# Editing a minibinder against a ketopantoate reductase C-terminal domain

A surface that mixes oily side chains with polar and charged groups poses a chemical problem: a binder must cover the former without leaving the latter stripped of water and unpaired. The site studied here, formed by helices and loops, was such a surface. It belonged to a ketopantoate reductase C-terminal domain-containing protein from a Lachnospiraceae bacterium. All structures and outcomes below came from a structural model and remain unverified predictions.

Target sequence (possibly one domain of the protein): MLNVGVNQVVMAQEGTYETVQQPGAARERMRAAMAEVLALAELEGIPLTQADLDGYVALIDTLNPQGMPSMRQDGLQHRATEVEFFAGTVLQKAKKHGLAVPVNEALYRQIHAMETAYLA

Starting 93-residue minibinder: GKTLKEALLELLREILEEMKEWREKRESPPGPFDPPILNPEEYESIYQRIKKSNRSPSELAAIARVLIRAFLPDAQKERYERRLDRILERAEQ

Edits always refer to the binder. Each trial was compared with the baseline, the best design up to that point.

## 1. K2M

K2M left predicted binding essentially unchanged. It replaced a charged loop residue with an apolar one, but the model could place neither version on the target with confidence. The starting design remained the baseline.

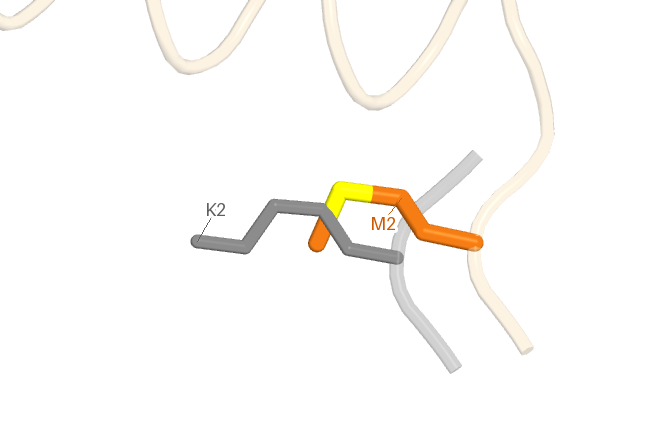
K2M, with the old side chain in gray and the new in orange; target residues, blue in these close-ups, are too distant to appear here. The close-ups each come from a single predicted structure, whose polar contacts are dashed; the text follows the consensus of the predictions, so the two can differ.

## 2. L38K/I46S/R69K

L38K/I46S/R69K was predicted to bind far better and became the baseline. The binder now had a well-defined position. Its loop residue K38 hydrogen-bonded to target S70, which a leucine side chain cannot do, and K69 in helix 3 formed a salt bridge with target D52. S46, in helix 2, made no lasting contact. The polar pairings plausibly helped to orient the binder, although no edit was tested alone.

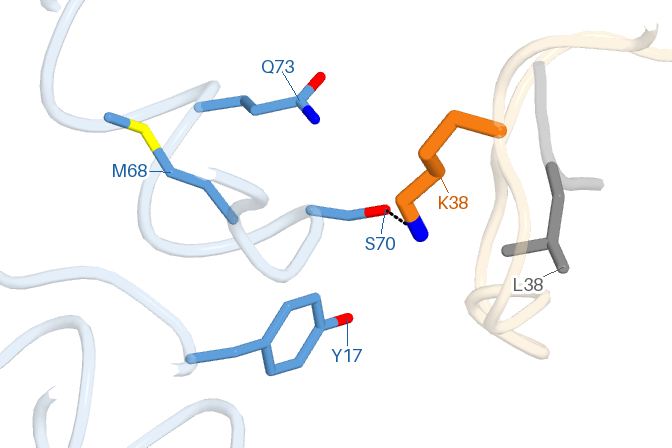
L38K near target Y17, M68, S70 and Q73, with the old binder laid onto the new pose.

## 3. E59Q

The modelled interaction got weaker with E59Q, and the edit was dropped. It removed a negative charge from helix 3, yet neither side chain consistently reached the target, so the contacts did not explain the loss.

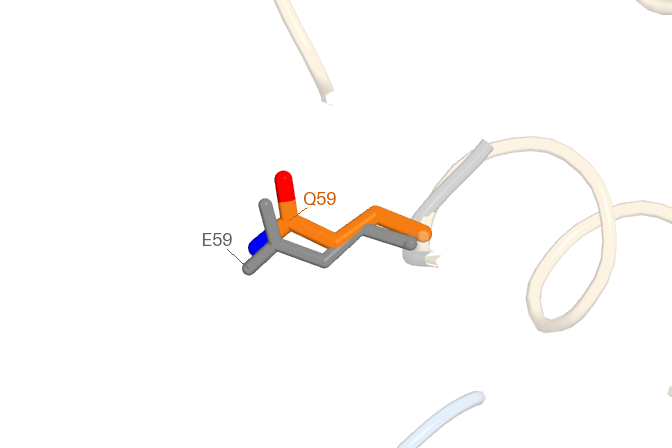
E59Q, with no target residue near enough to be drawn.

## 4. D34L/R55T/I63D

D34L/R55T/I63D was predicted to bind far worse and was rejected. No reliable placement remained. In the baseline, the binder's loop residue D34 had hydrogen-bonded to target N7 and to the side chain and backbone of target S70. Binder R55, in another loop, had lain against target T62, and I63 in helix 3 against target A58 and L59. Removing a hydrogen-bond acceptor and putting a charge on an apolar patch were both likely liabilities.

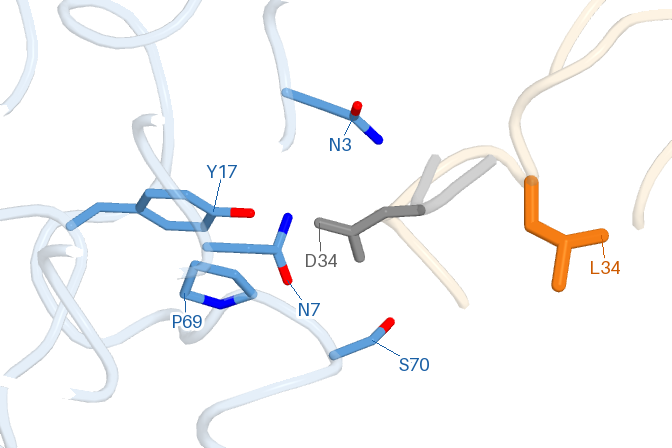
D34L laid onto the earlier pose, near target N3, N7 and S70.

## 5. P32V/R55Q/L67M

With P32V/R55Q/L67M, the modelled interaction stayed about as strong, and the baseline stood. Binder V32 lost proline's faint contacts with target N3, E82 and F86, while neighboring F33 picked up target F86. Binder Q55 only grazed target A58 and T62. In helix 3, M67 covered target L59 as leucine had, suggesting that either apolar side chain could serve.

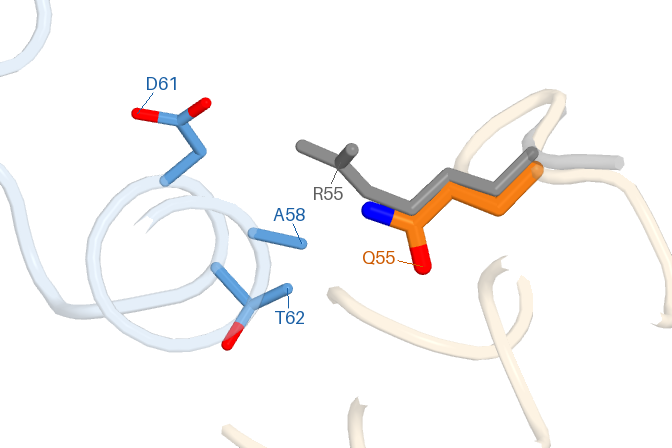
R55Q beside target A58, D61 and T62.

## 6. P36F/K38Q/L67N

Predicted binding became much worse with P36F/K38Q/L67N, which was discarded. The binder no longer settled into a clear position. Its loop residue P36 had rested on target L63, K38 had bonded to target S70, and L67 had covered target L59. A polar asparagine facing leucine, a bulky ring in the loop or the loss of lysine's reach could each have contributed.

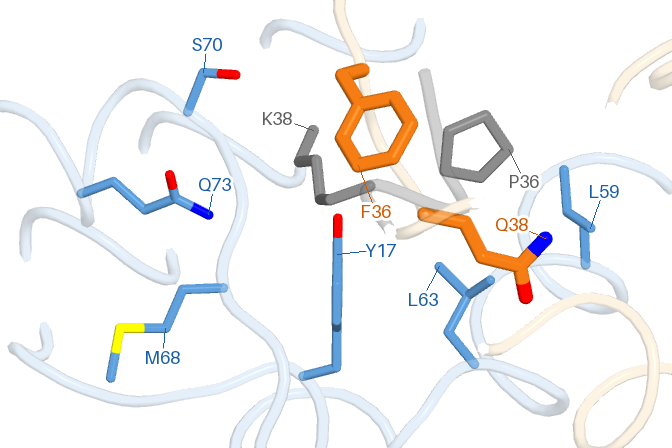
P36F and K38Q laid onto the earlier pose, near target L59, L63, M68 and S70.

## 7. P36I

P36I was predicted to bind about as well as the baseline and was not adopted. Isoleucine kept proline's contact with target L63 and extended to target L59. This loop position evidently tolerated another aliphatic side chain, but the added contact brought no clear benefit.

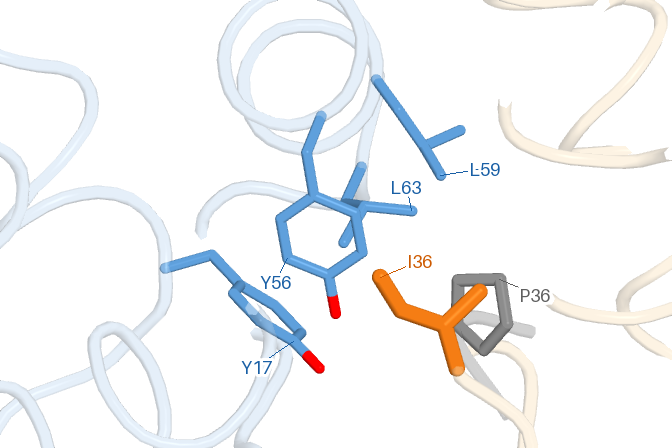
P36I near target Y56, L59 and L63.

## 8. R55L

R55L weakened the modelled interaction and was set aside. Arginine had packed against target T62, whereas the shorter leucine only brushed it. Elsewhere, binder D34 lost its hydrogen bond to target N7 and gained one from its backbone to target N3, while K38 packed against target S70. The loss may therefore have reflected a small shift of the whole interface.

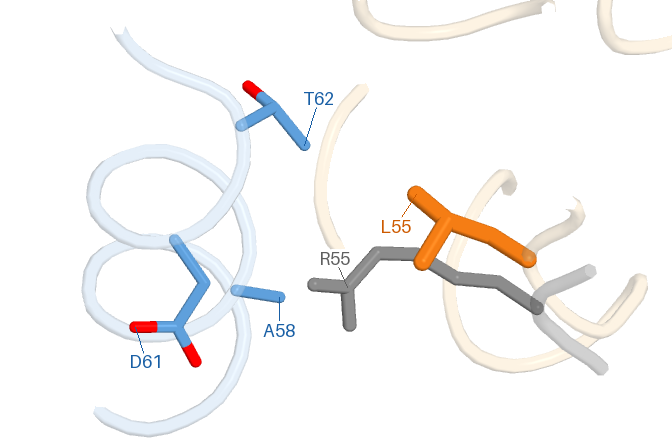
R55L beside target A58, D61 and T62.

## 9. R49K/I63Y/K69Q

R49K/I63Y/K69Q made the modelled interaction far weaker and was not kept. The binder's placement became uncertain. R49, in helix 2, had hydrogen-bonded to the backbone of target T62 and lain across target L63 and N64, contacts that lysine might not reproduce. Tyrosine may have crowded target A58 and L59, where isoleucine had fitted, and neutral glutamine could not preserve the salt bridge to target D52.

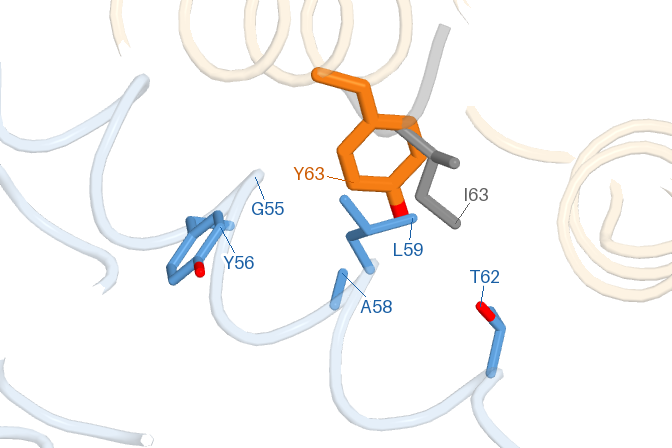
I63Y near target G55, A58, L59 and T62.

## 10. A62G/V66L/K69R

A62G/V66L/K69R was predicted to bind much worse, leaving the baseline in place. All the edits lay in helix 3, and the model found no dependable arrangement for the variant. Binder A62 had grazed target G55, and V66 had fitted against target G55 and Y56, where leucine may have been too long. Arginine kept the charge that had paired with target D52, so charge alone did not secure binding in the model.

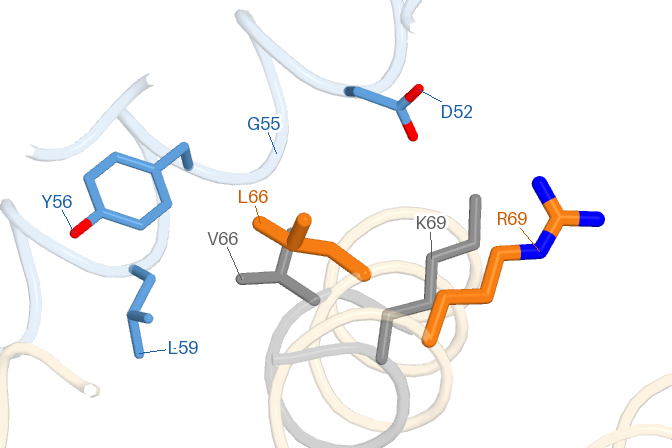
V66L and K69R near target D52, G55, Y56 and L59.

## 11. F33K/I63V/F71W

The modelled interaction weakened under F33K/I63V/F71W, and none of these edits was retained. In the loop, K33 formed a salt bridge with target E82, where phenylalanine had made no persistent contact, but adjacent D34 lost its hydrogen bond to the target's S70 side chain. Binder V63 still met target A58 and L59. In helix 3, W71 kept phenylalanine's light touch on target L59 but not on Y56. The new ion pair apparently did not offset the other changes.

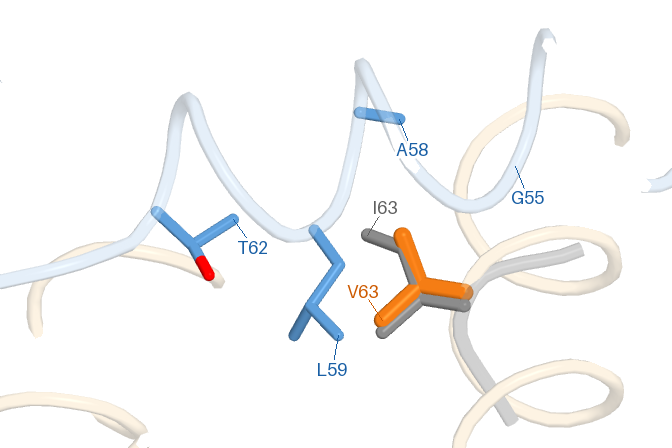
I63V near target G55, A58, L59 and T62.

## 12. K20A/D34E/R55M

K20A/D34E/R55M was predicted to bind far worse and was rejected. Position 20, in helix 1, stayed clear of the target. Binder E34 reproduced aspartate's hydrogen bonds to target N7 and S70, M55 added target A58 to arginine's contact with T62, and binder F33 reached target M1. These contacts offered no explanation for so large a loss.

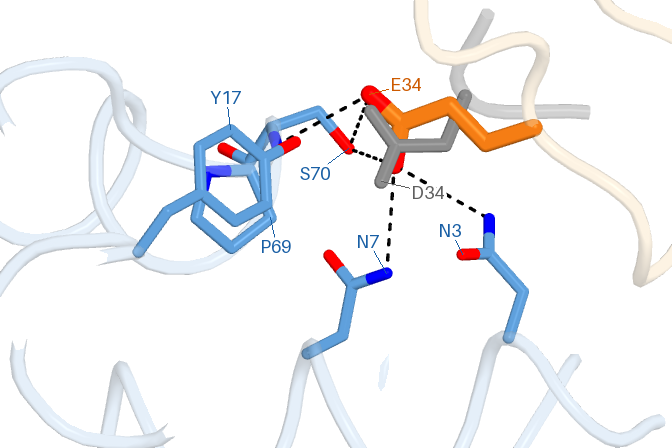
D34E near target N3, N7 and S70.

## 13. A70F

A70F strengthened the modelled interaction and entered the baseline. Alanine, in helix 3, had made no sustained contact, whereas the phenyl ring packed against target L2 and D52. Binder F33 also met target L2, V66 reached target D52, and K69 gained a hydrogen bond to the backbone of target P47. Since the edit stood alone, the gain could be assigned to it, probably because the ring filled vacant space and seated its neighbors more closely.

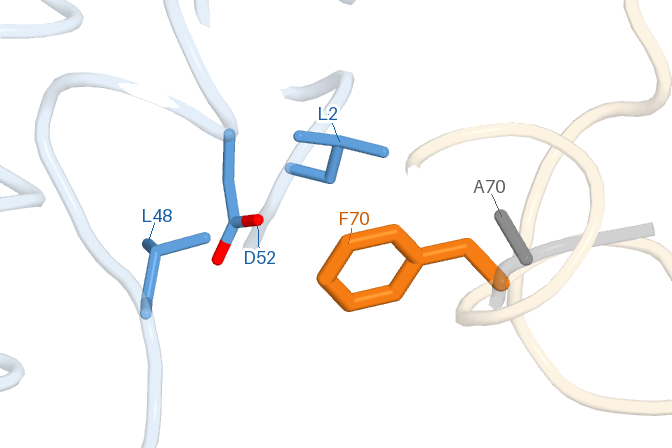
A70F near target L2, L48 and D52.

## 14. I50M/R55Y/V66Y

With I50M/R55Y/V66Y, the design was predicted to bind much worse, and the baseline held. In helix 2, M50 kept isoleucine's contact with target T62, to which binder S46 now hydrogen-bonded. Binder Y55 replaced arginine's glancing contacts with packing on target D61 and T62 and a hydrogen bond to the A58 backbone. Binder Y66 added target L59 to valine's contacts. However, D34 lost its hydrogen bonds to target S70, and F33 slid from target L2 to M1. The added bulk may have displaced that loop.

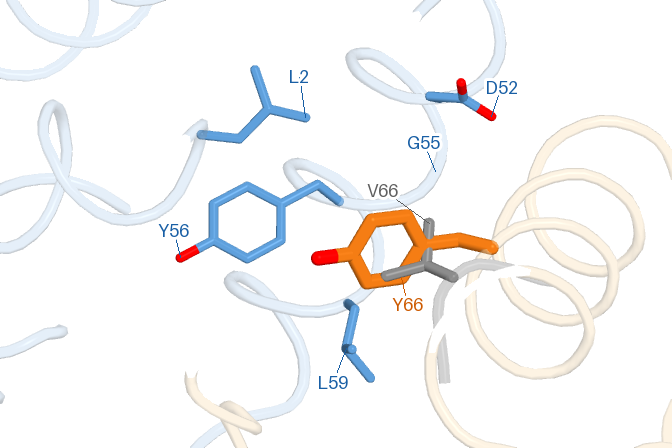
V66Y near target D52, G55, Y56 and L59.

## 15. D34T/I63W/V66R

The modelled interaction became far weaker with D34T/I63W/V66R, which was discarded. The binder could not be positioned with confidence. Threonine removed the carboxylate that had engaged target S70, while tryptophan and arginine put large side chains where isoleucine and valine had fitted against target G55, Y56, A58 and L59. Crowding and lost hydrogen bonds were both plausible causes.

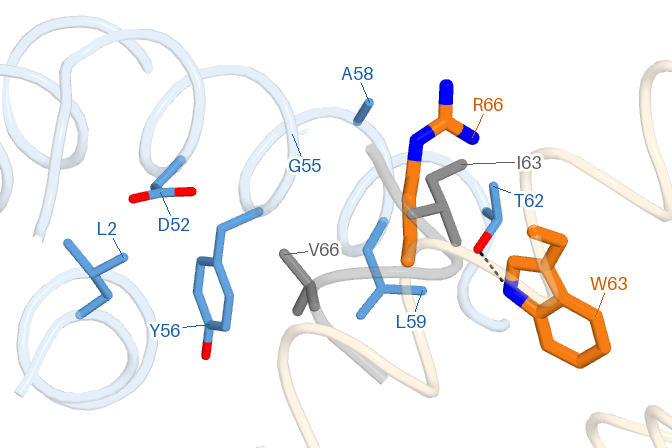
V66R and I63W near target D52, G55, Y56, A58 and L59.

## 16. D34E/R55L/A62G

D34E/R55L/A62G was predicted to bind better and became the baseline. Binder E34 preserved aspartate's hydrogen bonds to target S70, while K38 gained one to the backbone of target M68. Binder L55 only skimmed target T62, and G62 grazed target G55 as alanine had. Each edit had appeared in an unfavorable trial before A70F, R55L on its own, so their effects probably depended on context. None could be credited individually.

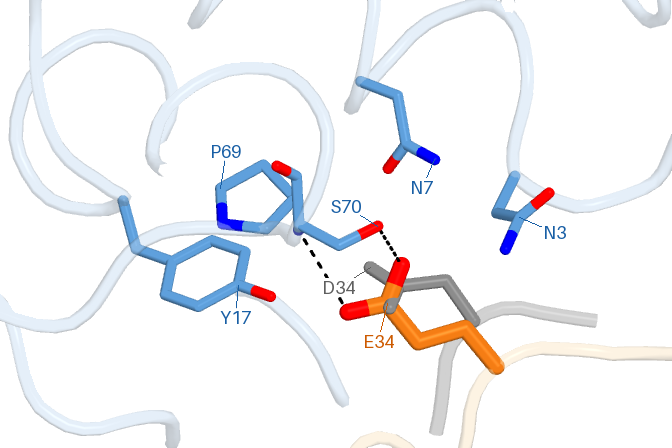
D34E near target N3, N7 and S70.

## Final design and requirements of the site

The best design carried D34E/L38K/I46S/R55L/A62G/R69K/A70F. It had a confidently modelled interface and was predicted to bind far better than the start.

Final sequence: GKTLKEALLELLREILEEMKEWREKRESPPGPFEPPIKNPEEYESSYQRIKKSNLSPSELAGIARVLIKFFLPDAQKERYERRLDRILERAEQ

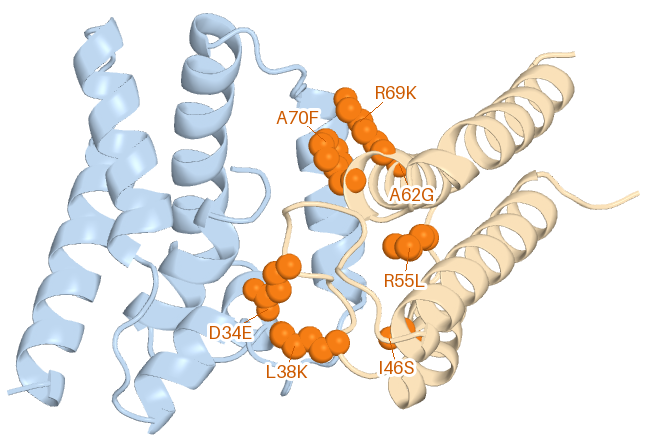
The final complex, with the target in pale blue, the binder in pale orange and side chains that differ from the start as orange spheres.

The predictions favored an apolar face on binder helix 3: compact I63 and V66 against target G55, Y56, A58 and L59, an aliphatic residue at 67 over target L59, and phenylalanines at 70 and 71 around target L2. Binder F33 and P36 extended this cover over target L2, L59 and L63, while R49 and I50 lay along the stretch from target T62 to N64.

For polar anchors, the predictions favored a carboxylate at binder position 34 for target S70, lysine at 38 for the target's M68–S70 segment, and lysine at 69 for target D52 and the P47 backbone. They disfavored designs with larger side chains at binder positions 63 or 66, polar ones at 63 or 67, or lost hydrogen bonds to target S70, although that evidence came from combined edits. Added contacts alone did not ensure better predicted binding; the clearest single gain came from filling vacant space beside target L2 while the anchors stayed in place.